# Minibinder variants against a Knr4/Smi1-like domain-containing protein

The target is a Knr4/Smi1-like domain-containing protein.

Target sequence: MGVKSWLFYEELLDDTIITSVENNFGIVFPSDYKKCVEMYNGGYPNPNCFDMDNGEQGILNDLLSFIDSDLNIMMFYNFAEESSIDGLVPFARDPFGNLLCFDYRLNKTSPQVIFFDHEEAGEEAVIPVCSTFTELLDGLYSIK

Starting binder sequence: SGRQERWFRTFFVTLAEDIKKALKNGVENLLALAQYNLRWLMRKLGFTVEQADRLFPQVAAEVRKLLAQGEEDPRIMGRSLYRILVAFIAQ

Predicted structure:
């Protein structure tokens, strides 16, 4: 199991873009995520389903782009900040307007992966998924 | 219901946004992904995979029509796709 291919990605040729975003957000992204997005920025994985800790299933649609003029990671970060839960940094979205985020609230150097339901509030909006970005990708599967 | 409507509307707007990314070489891969995601959503909302598979050709046809017309506003495109769903359910 795990991701086998990526669609619609645009390689980041200048890695200073990631550092600029890190400085703006006041965080350091996980190294495994940074290596992935250097090649697969904005990419759609195949397979793309993941399990959450509450037993529900989700879909990873695309990694948020560092360079898209409209739907970029900065825009989604501002949206997540309006949620009243500080410390969540989005890195991907599902097909339905929800986000996958790194959760820096408990561990600033090793954030876990959570699912953020944009239509819920408070603790109900946050569902743990797994410990690392690599674990997320290695766990992706197809439902068919 | 209101939650079902928001899930479908968001799905079709997201699909319209994805079309912008796929225009050159990805339309059939986009449509395959969209069909898979539509099955997932419809099952989640209490419909069957068979219903999703009867609906999807109409969605795909509308996507191709909108691309041929050069429509670029994801909200307009999303509404057009949602009307396909509404007509499907009314049957």
């Amino acid at each position: 199991m795990g991701v086998k291919s990526w669609l619609f990605y645009e390689e980041l040729l200048d890695d200073t873009i990631i550092t600029s975003v890190e400085n703006n957000f006041g965080i350091v992204f996980p190294s495994d995520y940074k290596k992935c997005v250097e090649m697969y920025n904005g990419g759609y994985p195949n397979p793309n389903c993941f399990d959450m800790d509450n037993g529900e299933q989700g879909i990873l649609n695309d990694l948020l782009s560092f360079i898209d003029s409209d739907l970029n990671i900065m825009m989604f970060y501002n949206f997540a900040e309006e949620s009243s839960i500080d410390g969540l940094v989005p890195f991907a979205r599902d097909p339905f307007g929800n986000l996958l985020c790194f959760d820096y609230r408990l561990n600033k150097t090793s954030p876990q992966v959570i699912f953020f339901d944009h239509e819920e509030a408070g603790e109900e909006a946050v569902i743990p998924v797994c410990s690392t970005f690599t674990e997320l990708l290695d766990g992706l599967y197809s439902i068919k | 219901s209101g939650r079902q409507e928001r899930w479908f509307r968001t799905f079709f707007v997201t699909l319209a946004e994805d079309i912008k990314k796929a225009l050159k070489n990805g339309v059939e891969n986009l449509l395959a992904l969209a069909q898979y995601n539509l099955r997932w959503l419809m099952r989640k909302l209490g419909f069957t995979v068979e219903q999703a598979d009867r609906l999807f050709p109409q969605v795909a046809a509308e996507v191709r029509k909108l691309l041929a017309q050069g429509e670029e506003d994801p909200r307009i495109m999303g509404r057009s796709l949602y009307r396909i769903l509404v007509a499907f359910i009314a049957q």

Every structure and binding effect described here comes from computation, not measurement.

## Design 1: Lys21Ile

Lys21Ile, in the binder's first helix, leaves predicted affinity about unchanged. The lysine lies against target Tyr44 and forms a salt bridge with target Asp62, but also sits near the target's like-charged Arg93. Isoleucine only grazes target Phe8 and Tyr44. Losing an attraction and a repulsion together may roughly cancel out. The starting design remains the reference, the best so far, on which the next mutation is made.

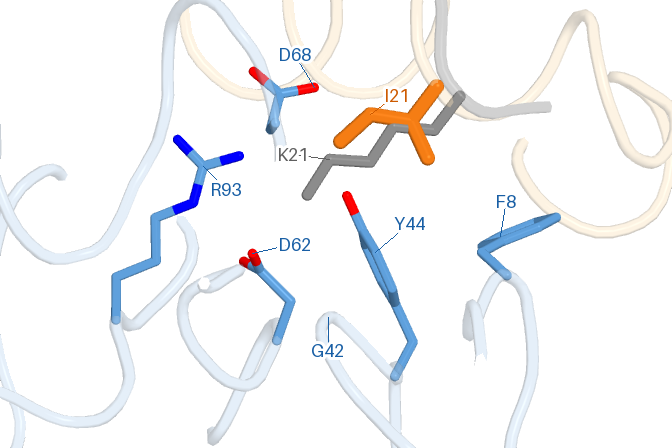
Lys21Ile, with the old side chain in gray, the new one in orange, and target residues including Phe8, Tyr44, Asp62 and Arg93 in blue. These views use one predicted model apiece and draw its polar contacts as dashes; the description keeps to bonds found in a majority of the models.

## Design 2: Phe11Gly

With Phe11Gly, the binder is predicted to bind more weakly. In the reference, this helix 1 ring rests against target Phe96, and without it the calculation cannot place the binder reliably. Glycine removes the hydrophobic surface and tends to loosen a helix, and either could explain the loss.

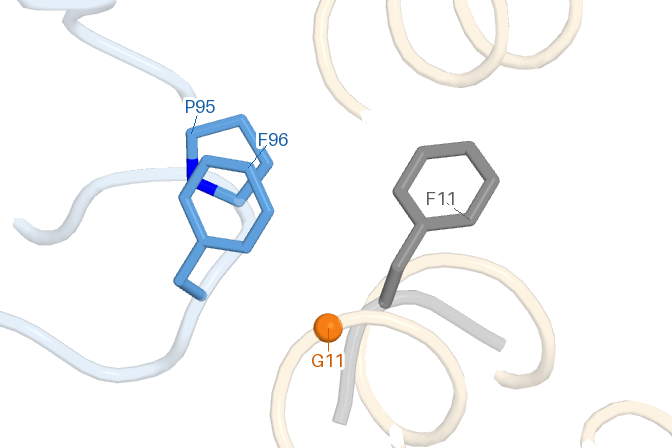
Phe11Gly beside target Pro95 and Phe96.

## Design 3: Leu33Phe

Predicted affinity rises with Leu33Phe, in helix 2. Leucine hardly reaches target Tyr44, Asn48 and Asn61, whereas phenylalanine settles against Tyr44 and Asn61, probably filling space that was left open. Farther along the helix, binder Asn37 gains a hydrogen bond to target Asn48, and binder Trp40 gains one to target Gln57. This design becomes the reference.

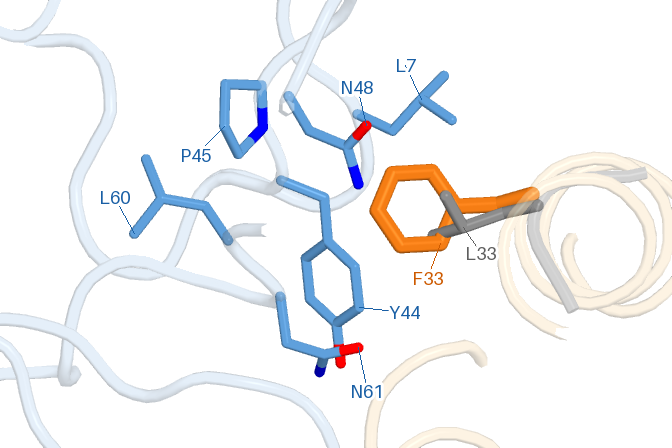
Leu33Phe among target Leu7, Tyr44, Asn48 and Asn61.

## Design 4: Trp40Val

The calculation disfavors Trp40Val. The helix 2 tryptophan spans target Gln57, Gly58, Ile59 and Phe96 and hydrogen-bonds to Gln57. The variant has no dependable bound structure, but valine is presumably too short to cover this patch, and its side chain cannot form a hydrogen bond.

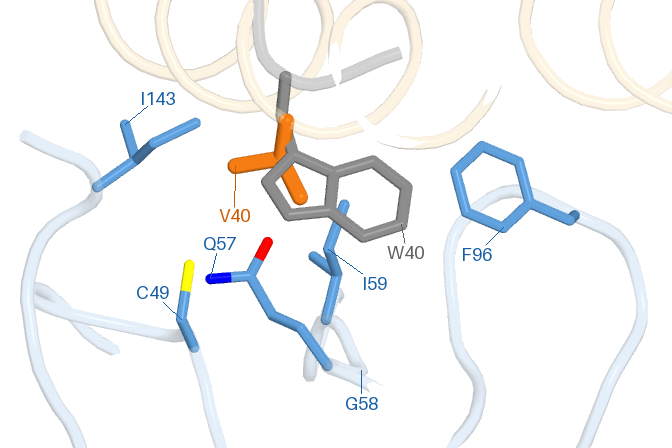
Trp40Val with target Gln57, Gly58, Ile59 and Phe96.

## Design 5: Leu41His

Leu41His is predicted to bind far more weakly. The leucine, on helix 2, belongs to the hydrophobic cluster that the binder builds around target Phe96. No trustworthy complex emerges with histidine. A likely reason is the cost of burying its polar ring nitrogens against a phenyl ring that offers them no good partner.

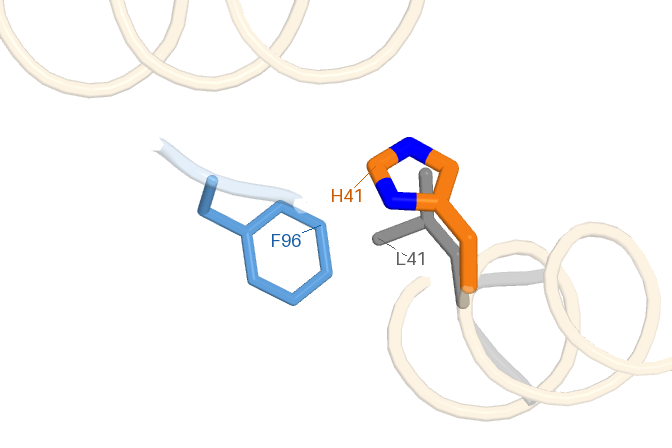
Leu41His next to target Phe96.

## Design 6: Phe11Asp + Tyr36Phe

Predicted affinity falls steeply with Phe11Asp + Tyr36Phe, and the binder's position becomes uncertain. In the reference, binder Phe11 contacts target Pro95 and Phe96, while binder Tyr36 lies along target Cys49, Ser142 and Ile143 and hydrogen-bonds to the Ile143 backbone. Aspartate would bring a charge to a nonpolar patch, and phenylalanine lacks the tyrosine hydroxyl. The first seems chemically harsher, but this design cannot separate the two.

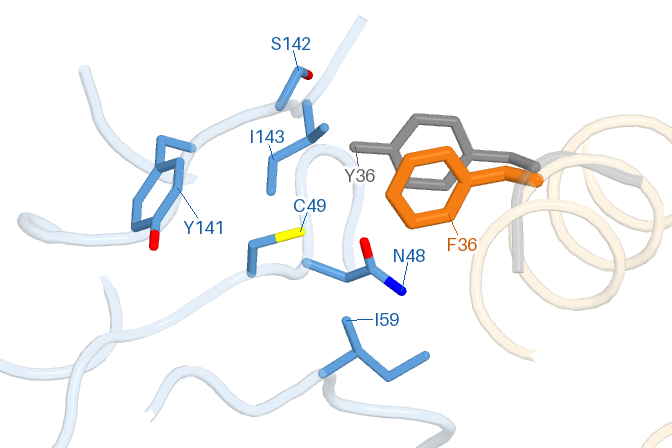
Tyr36Phe near target Cys49, Ser142 and Ile143, with the variant superimposed on the earlier design's pose.

## Design 7: Thr14Trp

Thr14Trp, in helix 1, is strongly disfavored by the calculation. Threonine fits against target Pro95 and hydrogen-bonds to its backbone. The variant cannot be positioned with confidence, which suggests that an indole is too bulky where the helix runs so close to the target loop.

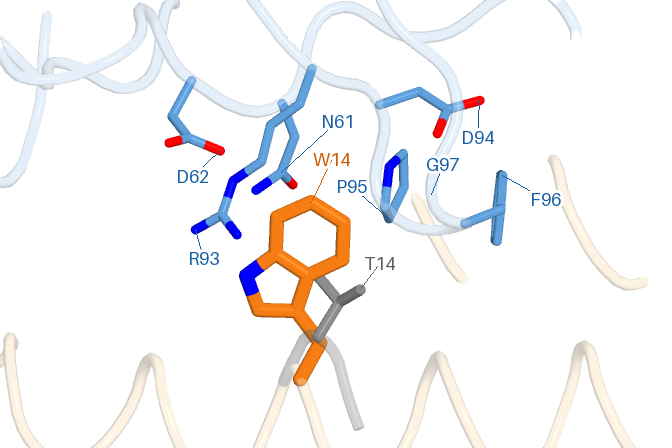
Thr14Trp with target Asn61 and the stretch from Arg93 to Gly97.

## Design 8: Thr14Glu

Thr14Glu lowers predicted affinity sharply, and no reliable binding mode is found. Glutamate is longer than threonine and, when charged, cannot donate a side-chain hydrogen bond to the backbone of target Pro95. Confining a carboxylate in this close contact is probably costly too.

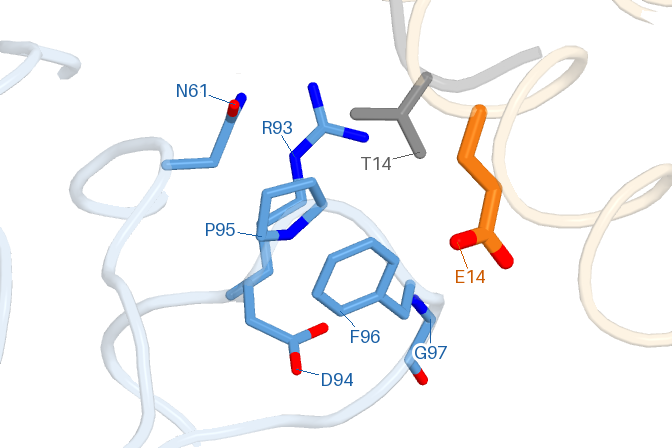
Thr14Glu near target Arg93, Pro95 and Phe96, with the variant overlaid on the earlier design's pose.

## Design 9: Arg6Ala + Leu30Arg

The pair Arg6Ala + Leu30Arg is predicted to bind much more weakly. In the reference, binder Arg6 on helix 1 forms a salt bridge with target Glu119, and binder Leu30 on helix 2 leans on target Phe8. The mutations remove the bridging charge and put a new charge at a hydrophobic contact. Either or both may be responsible, and there is no well-defined complex to inspect.

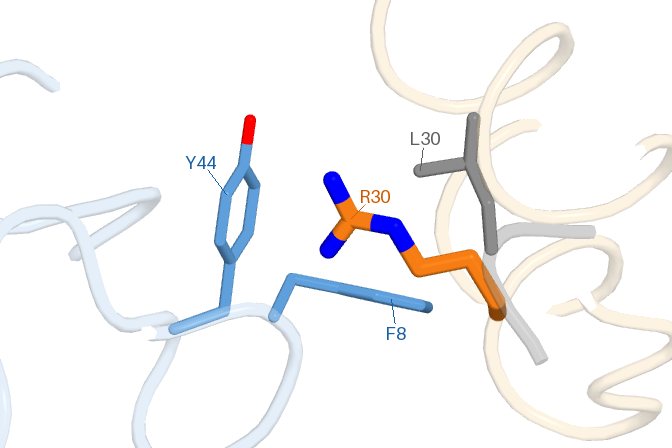
Leu30Arg beside target Phe8 and Tyr44.

## Design 10: Asp18Pro

A large drop in predicted affinity follows Asp18Pro. The aspartate hydrogen-bonds to target Tyr44 and Asn61 and pairs with target Arg93, although the target's like-charged Asp62 is nearby. Proline can make none of these polar interactions and is liable to kink helix 1. The variant's placement is unresolved, so the damage could lie in the contacts, the fold or both.

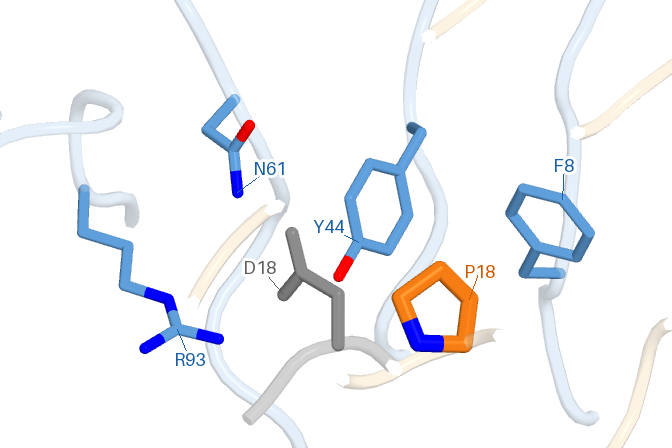
Asp18Pro with target Phe8, Tyr44, Asn61 and Arg93.

## Design 11: Glu17Val

Glu17Val is predicted to bind about as tightly as the reference and is not kept. The helix 1 glutamate touches target Leu71 and forms a salt bridge with target Arg93, while valine only brushes Leu71. That bridge appears to contribute little, perhaps because water competes well for both charges.

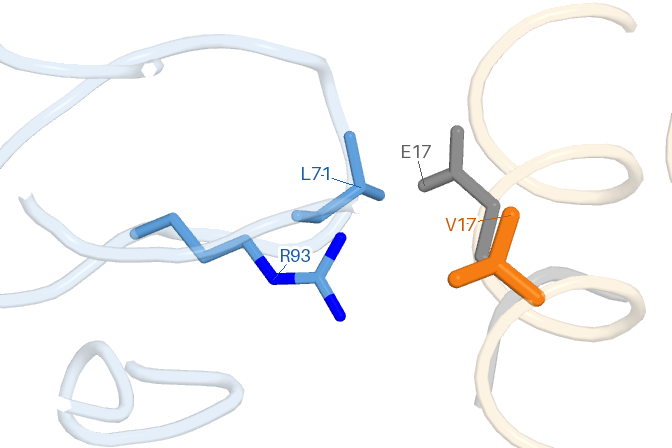
Glu17Val near target Leu71 and Arg93.

## Design 12: Thr14Phe

With Thr14Phe, predicted affinity falls. The ring lies against target Pro95 and Gly97, but the hydrogen bond to the Pro95 backbone disappears. On the other helix, binder Trp40 loses its hydrogen bond to target Gln57, and binder Tyr36 leaves target Cys49. Accommodating the ring seems to disturb the wider fit.

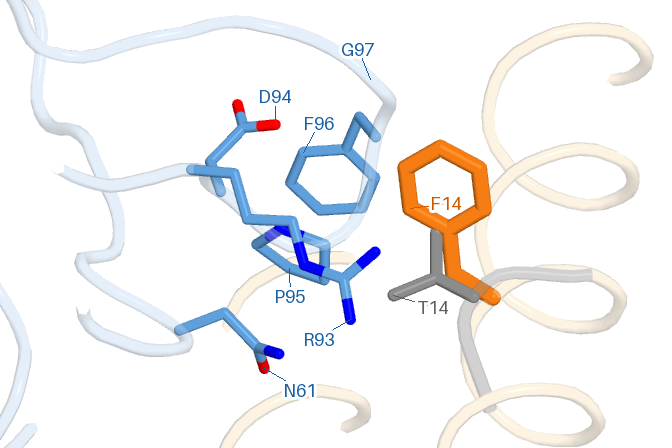
Thr14Phe alongside target Pro95, Phe96 and Gly97.

## Design 13: Trp7Leu + Asn29Asp

Together, Trp7Leu + Asn29Asp are favored by the calculation. In the reference, binder Trp7 on helix 1 only skims target Phe96 and Glu119, whereas the smaller leucine sits properly against Phe96. On helix 2, binder Asn29 makes glancing contact with target Leu7 and Phe8, and aspartate rests more fully on Phe8. Binder Arg43 also gains a hydrogen bond to the backbone of target Lys144. Closer packing at either site could explain the gain, and both mutations join Leu33Phe in the new reference.

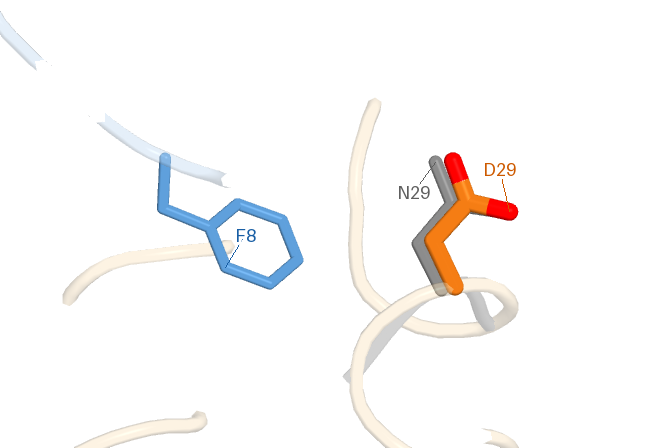
Asn29Asp next to target Phe8.

## Design 14: Thr14His

The Thr14His design is predicted to bind more weakly. Histidine preserves both the contact with target Pro95 and the hydrogen bond to its backbone, so that bond alone is apparently not enough. Contacts shift elsewhere: binder Tyr36 loses its hydrogen bond to target Ile143, while binder Lys21 gains one to target Tyr44. Tryptophan, glutamate, phenylalanine and histidine are all larger than threonine, making limited room the simplest shared explanation.

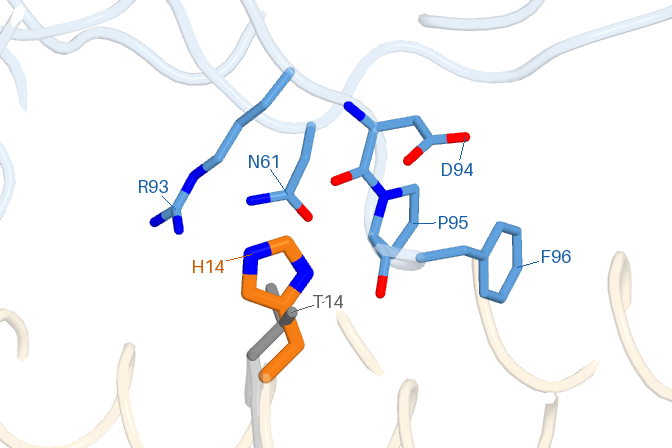
Thr14His with target Asn61, Arg93, Pro95 and Phe96.

## Design 15: Arg43Gln

Arg43Gln, in helix 2, is predicted to bind more tightly and is carried into the reference. Arginine hydrogen-bonds to the backbone of target Lys144, whereas glutamine has only a marginal contact with target Ile143. The contacts do not explain the improvement. Removing positive charge near a lysine might help, but that is conjecture.

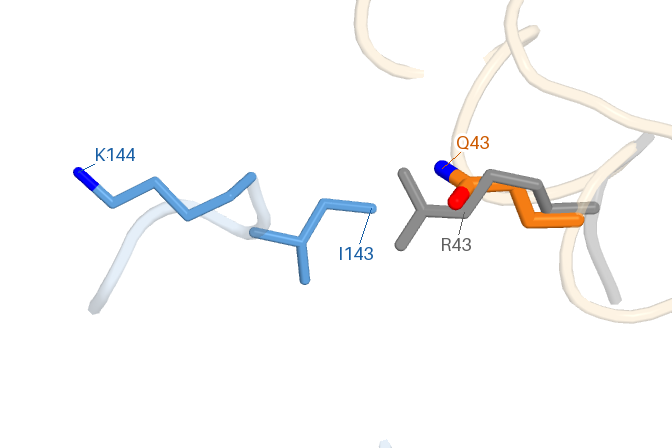
Arg43Gln beside target Ile143 and Lys144.

## Design 16: Trp40Leu

Trp40Leu brings a steep fall in predicted affinity. Leucine still reaches target Ile59 and Ile143, but gives up target Gln57, Gly58 and Phe96, along with the hydrogen bond to Gln57. A new salt bridge between binder Lys20 and target Asp70 does not make up the loss. Taken with the valine result, this suggests that the site needs the breadth of the indole, and perhaps its hydrogen bond, beyond simple hydrophobicity.

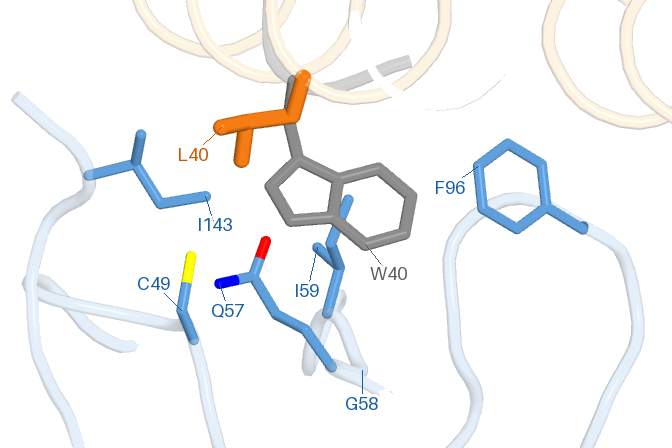
Trp40Leu among target Gln57, Ile59, Phe96 and Ile143.

## Design 17: Val27Asp

The calculation strongly favors Val27Asp, in the loop between helices 1 and 2, and this design becomes the reference. Valine has no persistent contact with the target, and aspartate scarcely meets target Phe8, so local contacts cannot account for the gain. Farther away, binder Arg3 gains salt bridges to target Asp117 and Glu120 and lies against target Glu119, while binder Asp18 loses its bridge to target Arg93. Aspartate may suit the loop better and subtly reseat the helices, though the mechanism is uncertain.

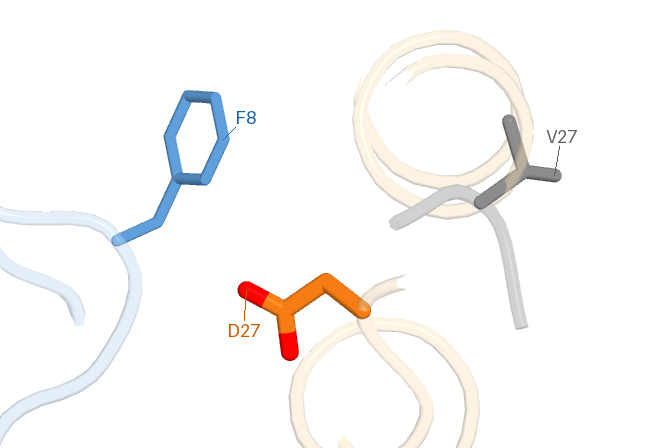
Val27Asp near target Phe8, with the previous binder superimposed on the new pose.

## Design 18: Tyr36Asp

Predicted affinity holds about steady with Tyr36Asp, so the reference stands. The helix 2 tyrosine contacts target Cys49, Ser142 and Ile143 and hydrogen-bonds to the Ile143 backbone, while aspartate retains only a light touch on Ile143. These interactions look substantial but seem to add little net stability.

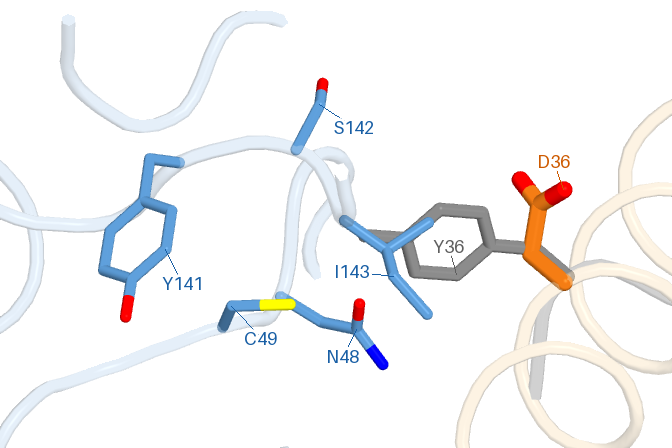
Tyr36Asp with target Cys49, Ser142 and Ile143.

## Design 19: Tyr36Ile

Tyr36Ile is neither clearly favored nor disfavored by the calculation, and tyrosine stays. Isoleucine gives up the tyrosine's packing and hydrogen bond and just reaches target Asn48. Since both a charged and a branched hydrophobic residue are tolerated, this position is probably peripheral to the interface.

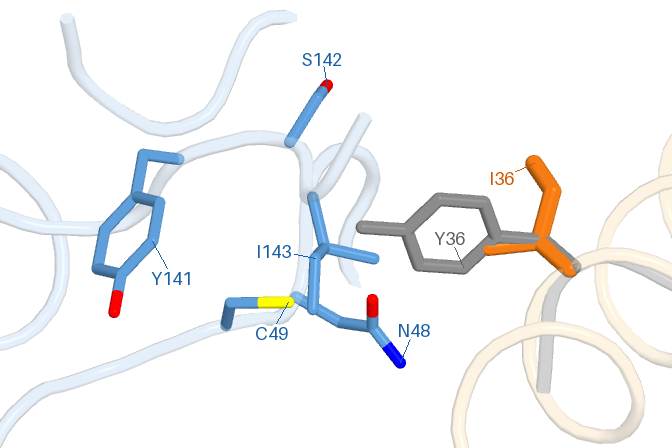
Tyr36Ile with target Asn48, Cys49, Ser142 and Ile143.

## Leu33Phe + Trp7Leu + Asn29Asp + Arg43Gln + Val27Asp

Design 17, which carries these five mutations, is the best of the series. It is predicted to bind far more tightly than the starting design, and its interface is modelled with confidence.

Final binder sequence: SGRQERLFRTFFVTLAEDIKKALKNGDEDLLAFAQYNLRWLMQKLGFTVEQADRLFPQVAAEVRKLLAQGEEDPRIMGRSLYRILVAFIAQ

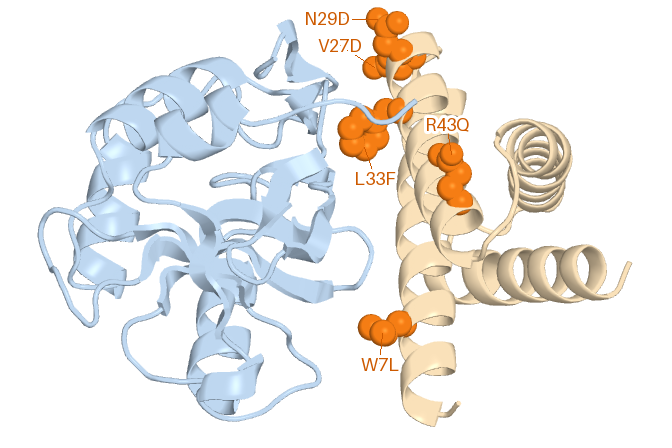
The whole final complex, with the target in pale blue, the binder in pale orange and the side chains that differ from the start as orange spheres.

## What this target wants from a binder

The predictions favor a hydrophobic cluster around target Pro95 and Phe96, built from binder Phe11, Trp40 and Leu41, with Leu7 and Thr10 alongside. Binder position 40 does best with tryptophan, which also reaches target Gln57 and Ile59, and position 14 with a compact threonine that hydrogen-bonds to the target backbone.

Around target Phe8, Tyr44 and Asn61, the favored binder presents an aromatic ring at 33 and a hydrogen-bonding aspartate at 18. It also has leucine at 30 and aspartate at 29, though these positions, like 6 and 7, were varied only in pairs. The calculation prefers aspartate at binder position 27 and glutamine at 43, despite their slight contact with the target. Binder Arg3 and Arg6 complement the target's acidic loop from Asp117 to Glu120, but their separate contributions are untested.

The predictions argue against shrinking binder Phe11 or Trp40, enlarging Thr14, placing proline at 18, or bringing polar groups into the hydrophobic cluster. Binder positions 17, 21 and 36 tolerate the substitutions tried, so a modelled salt bridge or hydrogen bond does not by itself make a residue essential.